Side Chains at the Interface of a Helical Minibinder and 7,8-Dihydroneopterin Aldolase

The surface covered by this binder is a compact patch where a short helix meets neighboring loops and a strand, with exposed aromatic rings beside small polar and acidic groups. It belongs to 7,8-dihydroneopterin aldolase from Pseudomonadota, an enzyme of folate biosynthesis. Structures and outcomes alike are computed here, and no effect on binding has been tested by experiment.

Target sequence: MDKIFIKGLRFDAILGVYEWERLSTQTIVLDLELMVDNRVAASKDAISDALDYAKAAEMAQRIAVEGKYQLVETLAEAIATRLAGEFQVPWMKIRVTKPDALANADGVGVEIVRDYR

The binder is a 67-residue minibinder that meets this patch with two helices.

Starting design: SKLERLEEEIIRLEIIIALLMEILEELKKNGGEANEAEIAALEAFLRHNMRKLARVERRDAEEAARQ

Here is the predicted structure of the unmutated complex.
Amino acid sequence: MDKIFIKGLRFDAILGVYEWERLSTQTIVLDLELMVDNRVAASKDAISDALDYAKAAEMAQRIAVEGKYQLVETLAEAIATRLAGEFQVPWMKIRVTKPDALANADGVGVEIVRDYR
Amino acid sequence: SKLERLEEEIIRLEIIIALLMEILEELKKNGGEANEAEIAALEAFLRHNMRKLARVERRDAEEAARQ
Repeated sequence: MDKIFIKGLRFDAILGVYEWERLSTQTIVLDLELMVDNRVAASKDAISDALDYAKAAEMAQRIAVEGKYQLVETLAEAIATRLAGEFQVPWMKIRVTKPDALANADGVGVEIVRDYR
Repeated sequence: SKLERLEEEIIRLEIIIALLMEILEELKKNGGEANEAEIAALEAFLRHNMRKLARVERRDAEEAARQ
């Protein structure tokens, strides 16, 4: 199965349930895997036929920054729903990581898989 | 201006850090072991904001030197 991936998309956003977490942004890291059929784009060598991963990344980041979500699960679901609707992606995996949330861990978060086929 | 925006951000972060420190003291005083997870999370969040302040202070100093 062919996939486009965006690894380590890093930006600042408000994300968390504690009231003090909502006073300032924190680093968020997104990892996205989006199912595609690359054979059409490869056969023509044309970017117009490929999934626009730059636009997908920008949309995912905008959802996170504007949404100011409490739960990492809610953010992941919002990204999946919006990307599925905008890019006709039939399957995706999304990981949301808070790399600075625990002092003795490299990060905490959620990974979801959504199959719209 | 860019200097003014950086200096405003420094003031904002200093206020936030002071507030976070006050909240941390209150959690330790009123909660003890019941708040251990929240205290640990707040300590990590406080460190994150202190690092952010240091970065903004560095950018401010660099911009001031250009002018």

On the target, W20, E21 and L23 lie in the helix, Y18, S24, T25 and D100 in loops, and Q26 in a strand. In the modeled starting complex, helix 1 of the binder sets I16 against S24, L19 against L23 and I23 against W20. Helix 2 supplies the rest. E38 packs against Y18 and W20 and hydrogen-bonds to W20; A41, L42 and F45 also cover W20, with F45 reaching E21 and S24. H48 hydrogen-bonds to D100 and to the backbone of T25 and rests on Q26, N49 hydrogen-bonds to S24, R51 forms a salt bridge with D100, and K52 hydrogen-bonds to S24 and T25. This design is the first running best.

With L20M + L42F + F45Q + N49D in place, the binder appears to underperform the running best by a wide margin, so none of the four is kept. In the running best, L42 and F45 cover W20, N49 hydrogen-bonds to S24, and L20 only grazes W20 and L23. The variant has no reliable predicted placement, so its new contacts cannot be read. Exchanging the F45 ring for a polar amide probably costs nonpolar contact, though the four swaps cannot be separated.

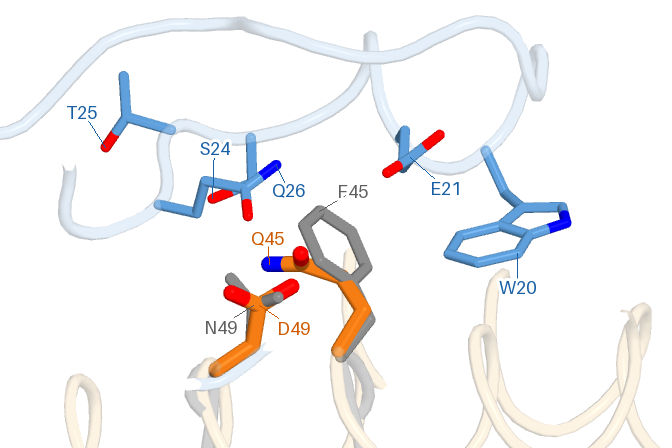
F45Q and N49D, with the variant laid onto the earlier design's pose, near W20, S24 and T25 of the target; the old side chains are gray, the new ones orange and the target's residues blue. Throughout, dashed lines are the polar contacts of just the one model drawn; the discussion ignores those that don't recur across predictions.

What I16V + E38R + A44V + F45L does, basically, is reduce predicted binding, and by a large amount; the starting design remains the running best. Before the swaps, I16 packs against S24, E38 and F45 hold W20, and A44 lightly touches D100, A101 and A103 in a target loop. Afterward the model gives no trustworthy pose. E38R reverses a charge and F45L removes an aromatic ring, either of which may contribute, but the result belongs to the group.

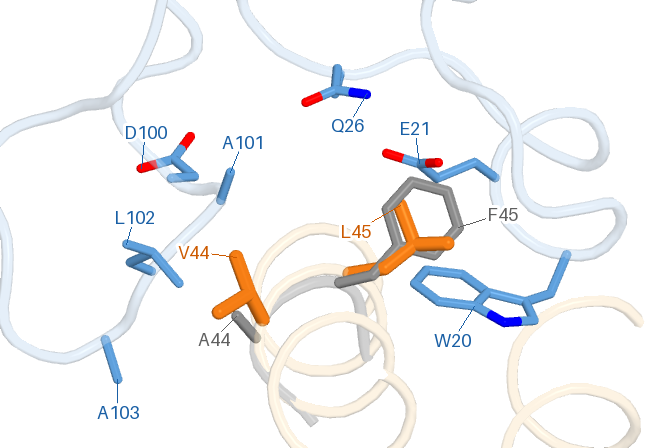
F45L and A44V, with the variant laid onto the earlier design's pose, near W20, D100 and A103 of the target.

As far as predicted binding to the target goes, F45N is detrimental, and it is not carried forward. This single swap in helix 2 leaves a readable interface. N45 still packs against W20 and gains a hydrogen bond to S24, but contact with E21 is gone, as are the hydrogen bonds from H48 to the backbone of T25 and from K52 to T25. The likely reason is that a small polar side chain covers W20 less fully than an aromatic ring does.

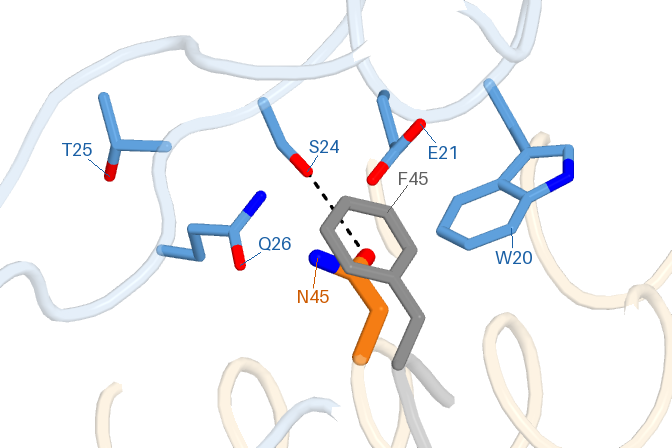
F45N near W20, E21 and S24 of the target.

The thing to know about L13R + L19E + L20I + F45M is that it greatly weakens the predicted interaction with the target, leaving the running best unchanged. L19 had packed against L23 and F45 against W20, E21 and S24, while L20 had only light contact and L13 none that was steady. No dependable pose emerges for the variant. Two new charges on helix 1, one of them beside the nonpolar L23, are a plausible burden, but the loss of the F45 ring is mixed in with them.

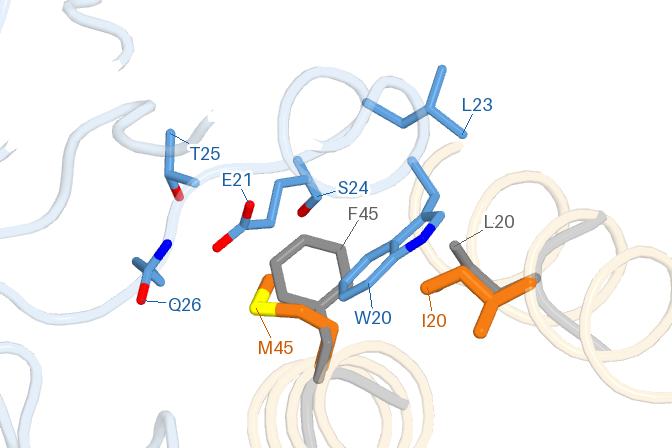
F45M and L20I, with the variant laid onto the earlier design's pose, near W20, L23 and S24 of the target.

In silico, L19E + F45N should lower affinity for the target, and neither swap is retained. E19 merely grazes L23, where L19 had packed, and N45 keeps W20 but not E21 or S24. K52 picks up a salt bridge with D12, a strand residue of the target, while H48 loses its hydrogen bond to the backbone of T25 and R51 its salt bridge with D100. A charged group probably suits L23 less well than leucine does, though F45N is already unfavorable when modeled alone.

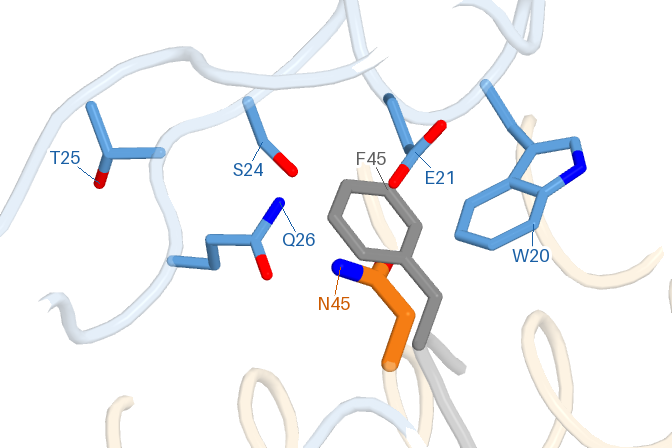
F45N, from the variant that also carries L19E, near W20, E21 and S24 of the target.

In the presence of E38W + A41I + F45V + H48S, predicted binding to the target appears greatly diminished, and the starting design stays in front. All four positions are on helix 2: E38, A41 and F45 surround W20, and H48 links to T25, Q26 and D100. The new arrangement cannot be modeled with confidence. Swapping both the acid at E38 and the ring at F45 changes the chemistry around W20 considerably, which may be part of the cause, but no one swap can be singled out.

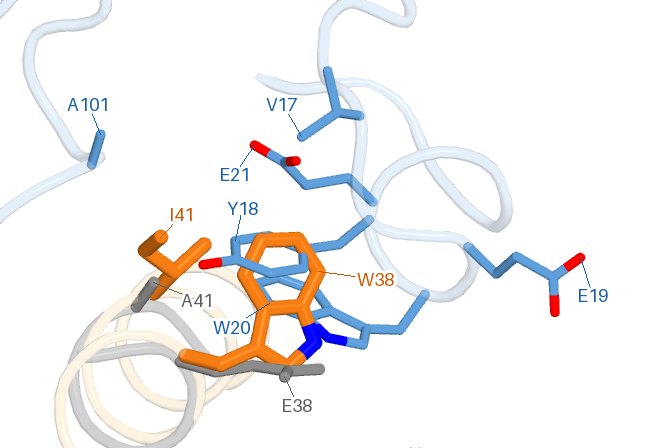
E38W and A41I, with the variant laid onto the earlier design's pose, near Y18, W20 and A101 of the target.

With I16L + L20T + E38K + F45M in place, the binder appears, by prediction, to fall far behind the running best, and all four swaps are dropped. The original I16 packs against S24, E38 against Y18 and W20, and F45 against W20, E21 and S24; L20 has only slight contact with W20 and L23. The variant's pose is too uncertain to give replacement contacts. E38K puts a positive charge where a negative one had been, a possible contributor among several.

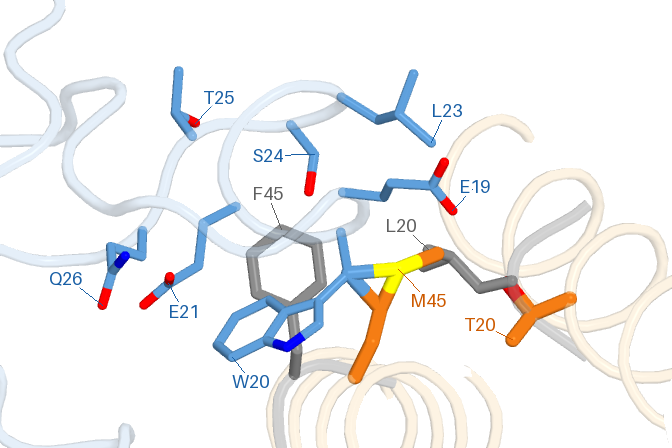
F45M and L20T near W20, L23 and S24 of the target.

What R12K + I23V + E38D + R47M does, basically, is reduce predicted binding, again by a large amount, so the running best is still the starting design. I23 and E38 both pack against W20, whereas R12 only brushes L23 and R47 only brushes A103. With no secure pose, the new contacts stay unknown. I23V and E38D both shorten side chains that touch W20, so lost reach is a reasonable suspicion, not an established cause.

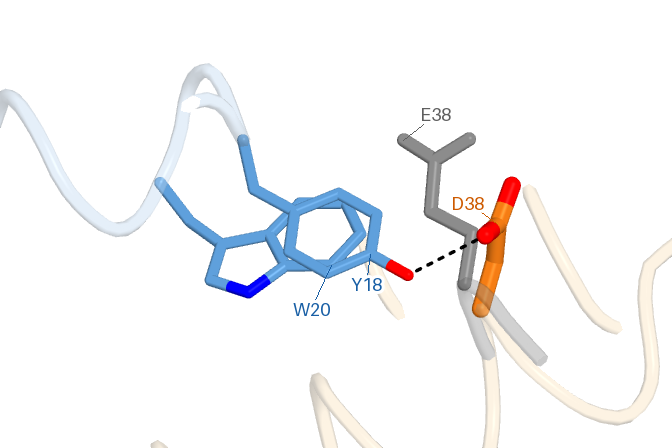
E38D, from the variant that also carries R12K, I23V and R47M, near Y18 and W20 of the target.

As far as predicted binding to the target goes, F45G + R47K is strongly detrimental, and neither swap moves forward. R47 makes only glancing contact with A103, and R47K preserves its positive charge. F45G, by contrast, removes the whole side chain that covers W20, E21 and S24. That loss of nonpolar surface is the likelier problem, although the pair was not separated and the pose is unreliable.

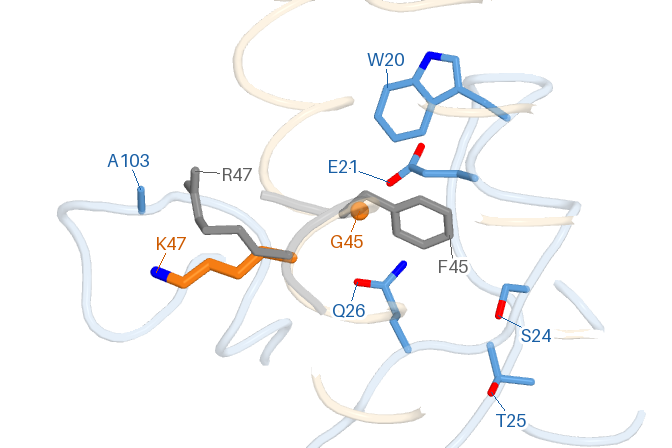
F45G and R47K, with the variant laid onto the earlier design's pose, near W20, S24 and A103 of the target.

The thing to know about E22R is that it leaves the predicted interaction with the target about the same, and it is not adopted. E22 is on helix 1 and has no steady contact with the target; neither does R22. Even a full reversal of charge probably matters little where no target residue is near enough to respond.

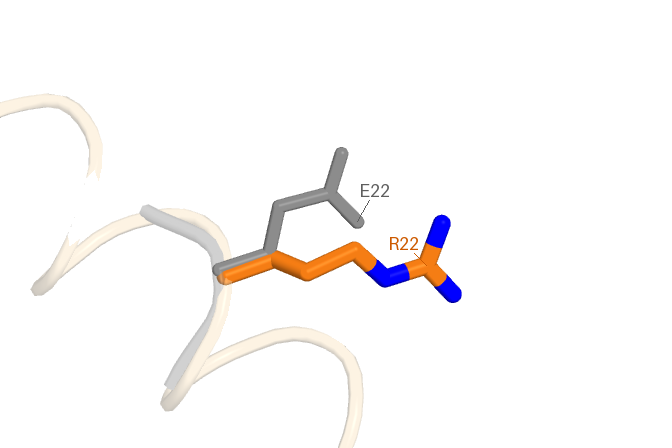
E22R on helix 1, with no target residue close enough to be drawn.

In silico, R12N + H48N should raise affinity for the target, and both swaps are carried into a new running best. R12 had only brushed L23, and N12 has no steady contact. H48 gives up its links to T25 and Q26, while N48 packs against D100 and hydrogen-bonds to that residue's backbone. The small, polar amide of asparagine may suit this loop, but the pair was modeled together, so the gain cannot be assigned to H48N alone.

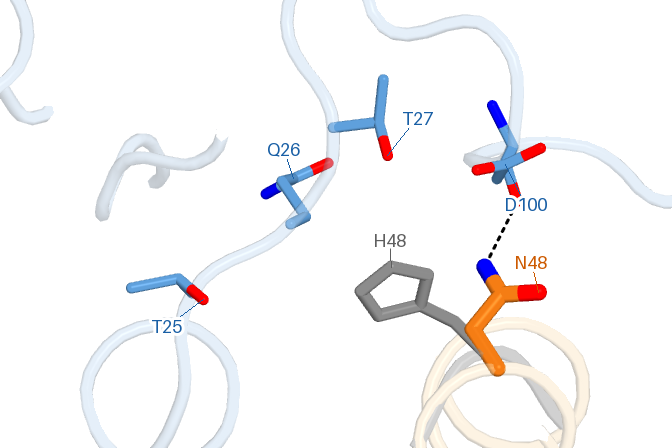
H48N near T25, Q26 and D100 of the target.

In the presence of A41L, predicted binding to the target appears enhanced, and L41 joins N12 and N48 in the running best. A41, on helix 2, had packed against W20 alone; L41 packs against both W20 and Y18. The larger nonpolar side chain probably covers more of the two aromatic residues, and as a single swap it can take the credit within the model.

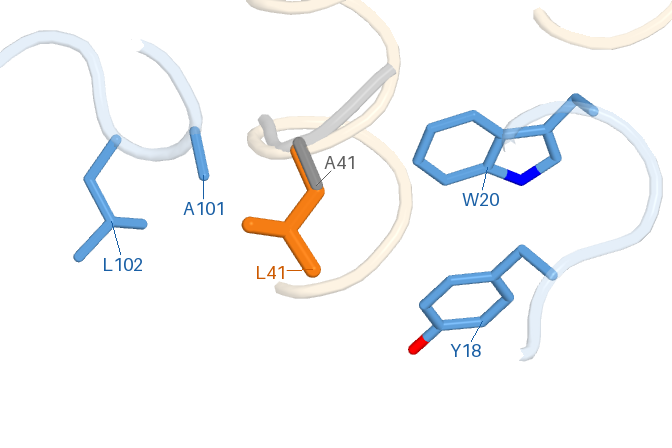
A41L near Y18 and W20 of the target.

With E38D in place, the binder appears, by prediction, to underperform the running best by a wide margin, so E38 is kept. D38 still packs against W20 and now hydrogen-bonds to Y18, but the hydrogen bond to W20 is lost, and L41 no longer packs against W20. I23 gains contact with E19, L27 with W20 and F45 with Q26. The charge is unchanged, so the shorter side chain is the likely source of trouble, though these mixed contacts do not fully explain so large a drop.

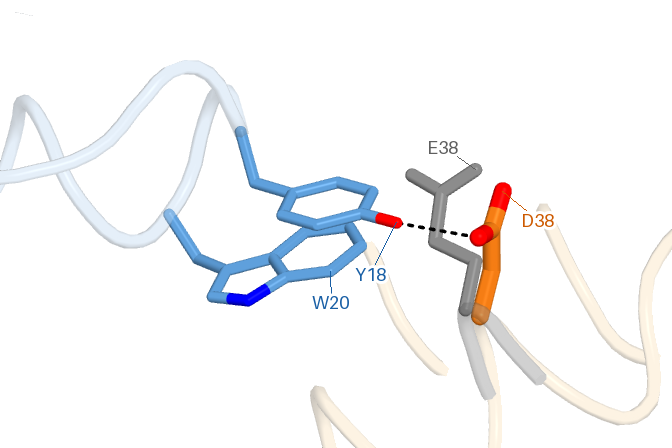
E38D near Y18 and W20 of the target.

What E4Q + I16V does, basically, is leave predicted binding about as it was, and the running best does not change. E4 has no steady contact with the target, and neither does Q4. I16 had packed against S24, whereas V16 only skims L23 and S24. Valine remains nonpolar and is just slightly smaller, which may be why this edge of helix 1 tolerates it.

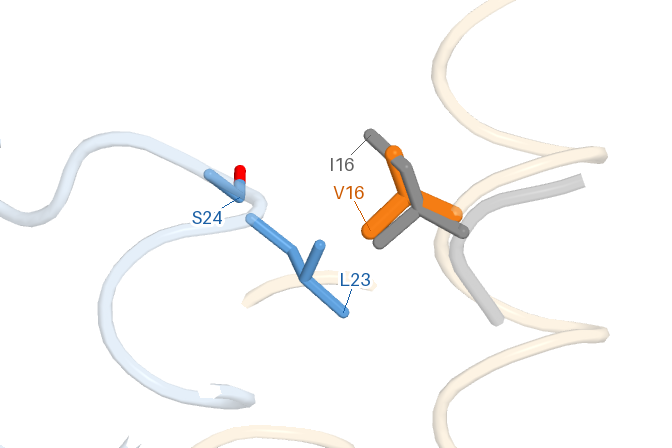
I16V near L23 and S24 of the target.

As far as predicted binding to the target goes, L42A + N49F is strongly detrimental, and both original residues remain. L42 packs against W20 and N49 hydrogen-bonds to S24. The variant yields no pose firm enough to read. L42A trims nonpolar surface and N49F replaces a polar group with a bulky ring, so either could plausibly hurt; the pair does not show which one does.

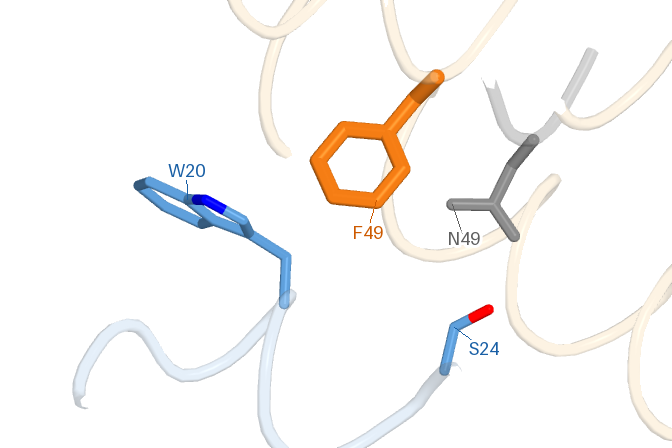
N49F near W20 and S24 of the target.

The thing to know about I16V + A18P + A44V + D60Y is that it strengthens the predicted interaction with the target, and all four swaps enter the running best. V16 packs against L23 instead of S24, and V44 packs against A103, where A44 had made only light contact. Positions 18 and 60 have no steady contact before or after. K52 gains a salt bridge with D12, while N48 stops packing against D100. The added nonpolar bulk of V44 may help beside A103, but the gain belongs to the four together.

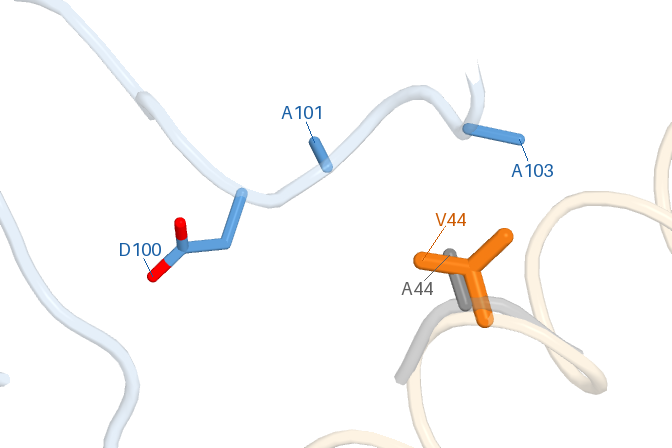
A44V near D100, A101 and A103 of the target.

In silico, L13M should not noticeably alter affinity for the target, and L13 is retained. L13, on helix 1, only grazes S24, and M13 has no steady contact. Both side chains are nonpolar, and the contact at stake was slight, which probably explains the small effect.

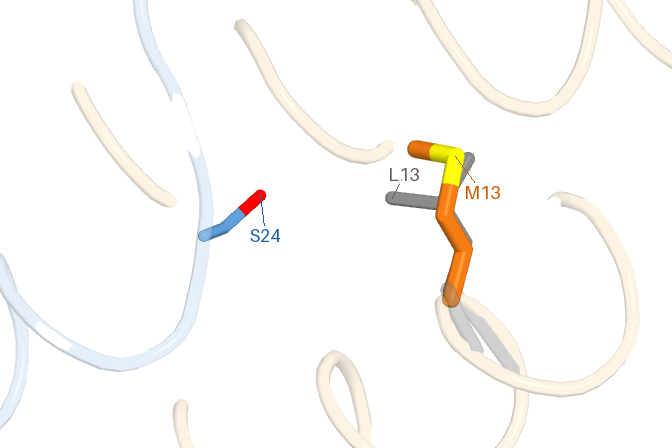
L13M near S24 of the target.

The overall best is therefore the design carrying R12N, H48N, A41L, I16V, A18P, A44V and D60Y, which is predicted to bind far better than the starting design.

Final design: SKLERLEEEIINLEIVIPLLMEILEELKKNGGEANEAEIALLEVFLRNNMRKLARVERRYAEEAARQ

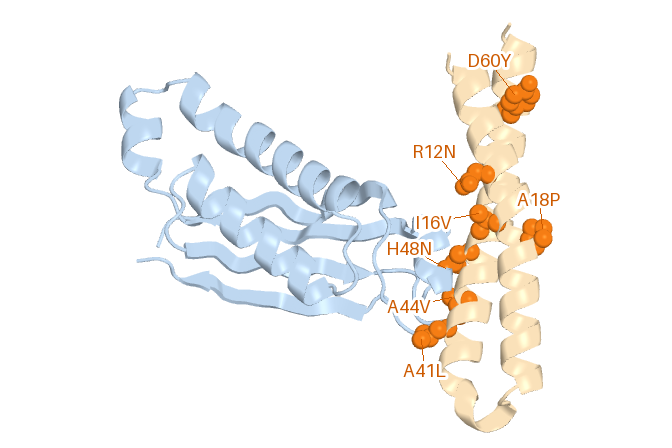
The whole final complex, with the target in pale blue, the binder in pale orange and the side chains that differ from the start shown as orange spheres.

The predictions favor a binder that builds its interface around W20 of the target. The binder's L20, I23, L41, L42 and F45 all pack there in the final model, and position 41 gains from a leucine that also reaches Y18. Position 45 seems to want an aromatic ring: asparagine is unfavorable alone, and no variant lacking the ring improves on the running best, although the glycine, valine, leucine, methionine and glutamine versions came with other swaps. Position 38 favors glutamate, since even aspartate is costly alone; arginine, lysine and tryptophan appear only in failed groups.

Around this core, small nonpolar side chains suit positions 16 and 44, facing L23 and A103, though valine's value at 44 is not isolated. Polar groups suit the rim: N48 at the backbone of D100, N49 at S24, and K52 at D12 and T25. The support for N48 comes from a pair, that for N49 from failed groups, and K52 was never varied. What the predictions advise against is clearest at W20: losing the ring at 45 or shortening the acid at 38. Charge beside L23 is also best avoided, with less certainty. Swaps far from the target, such as E22R, promise little.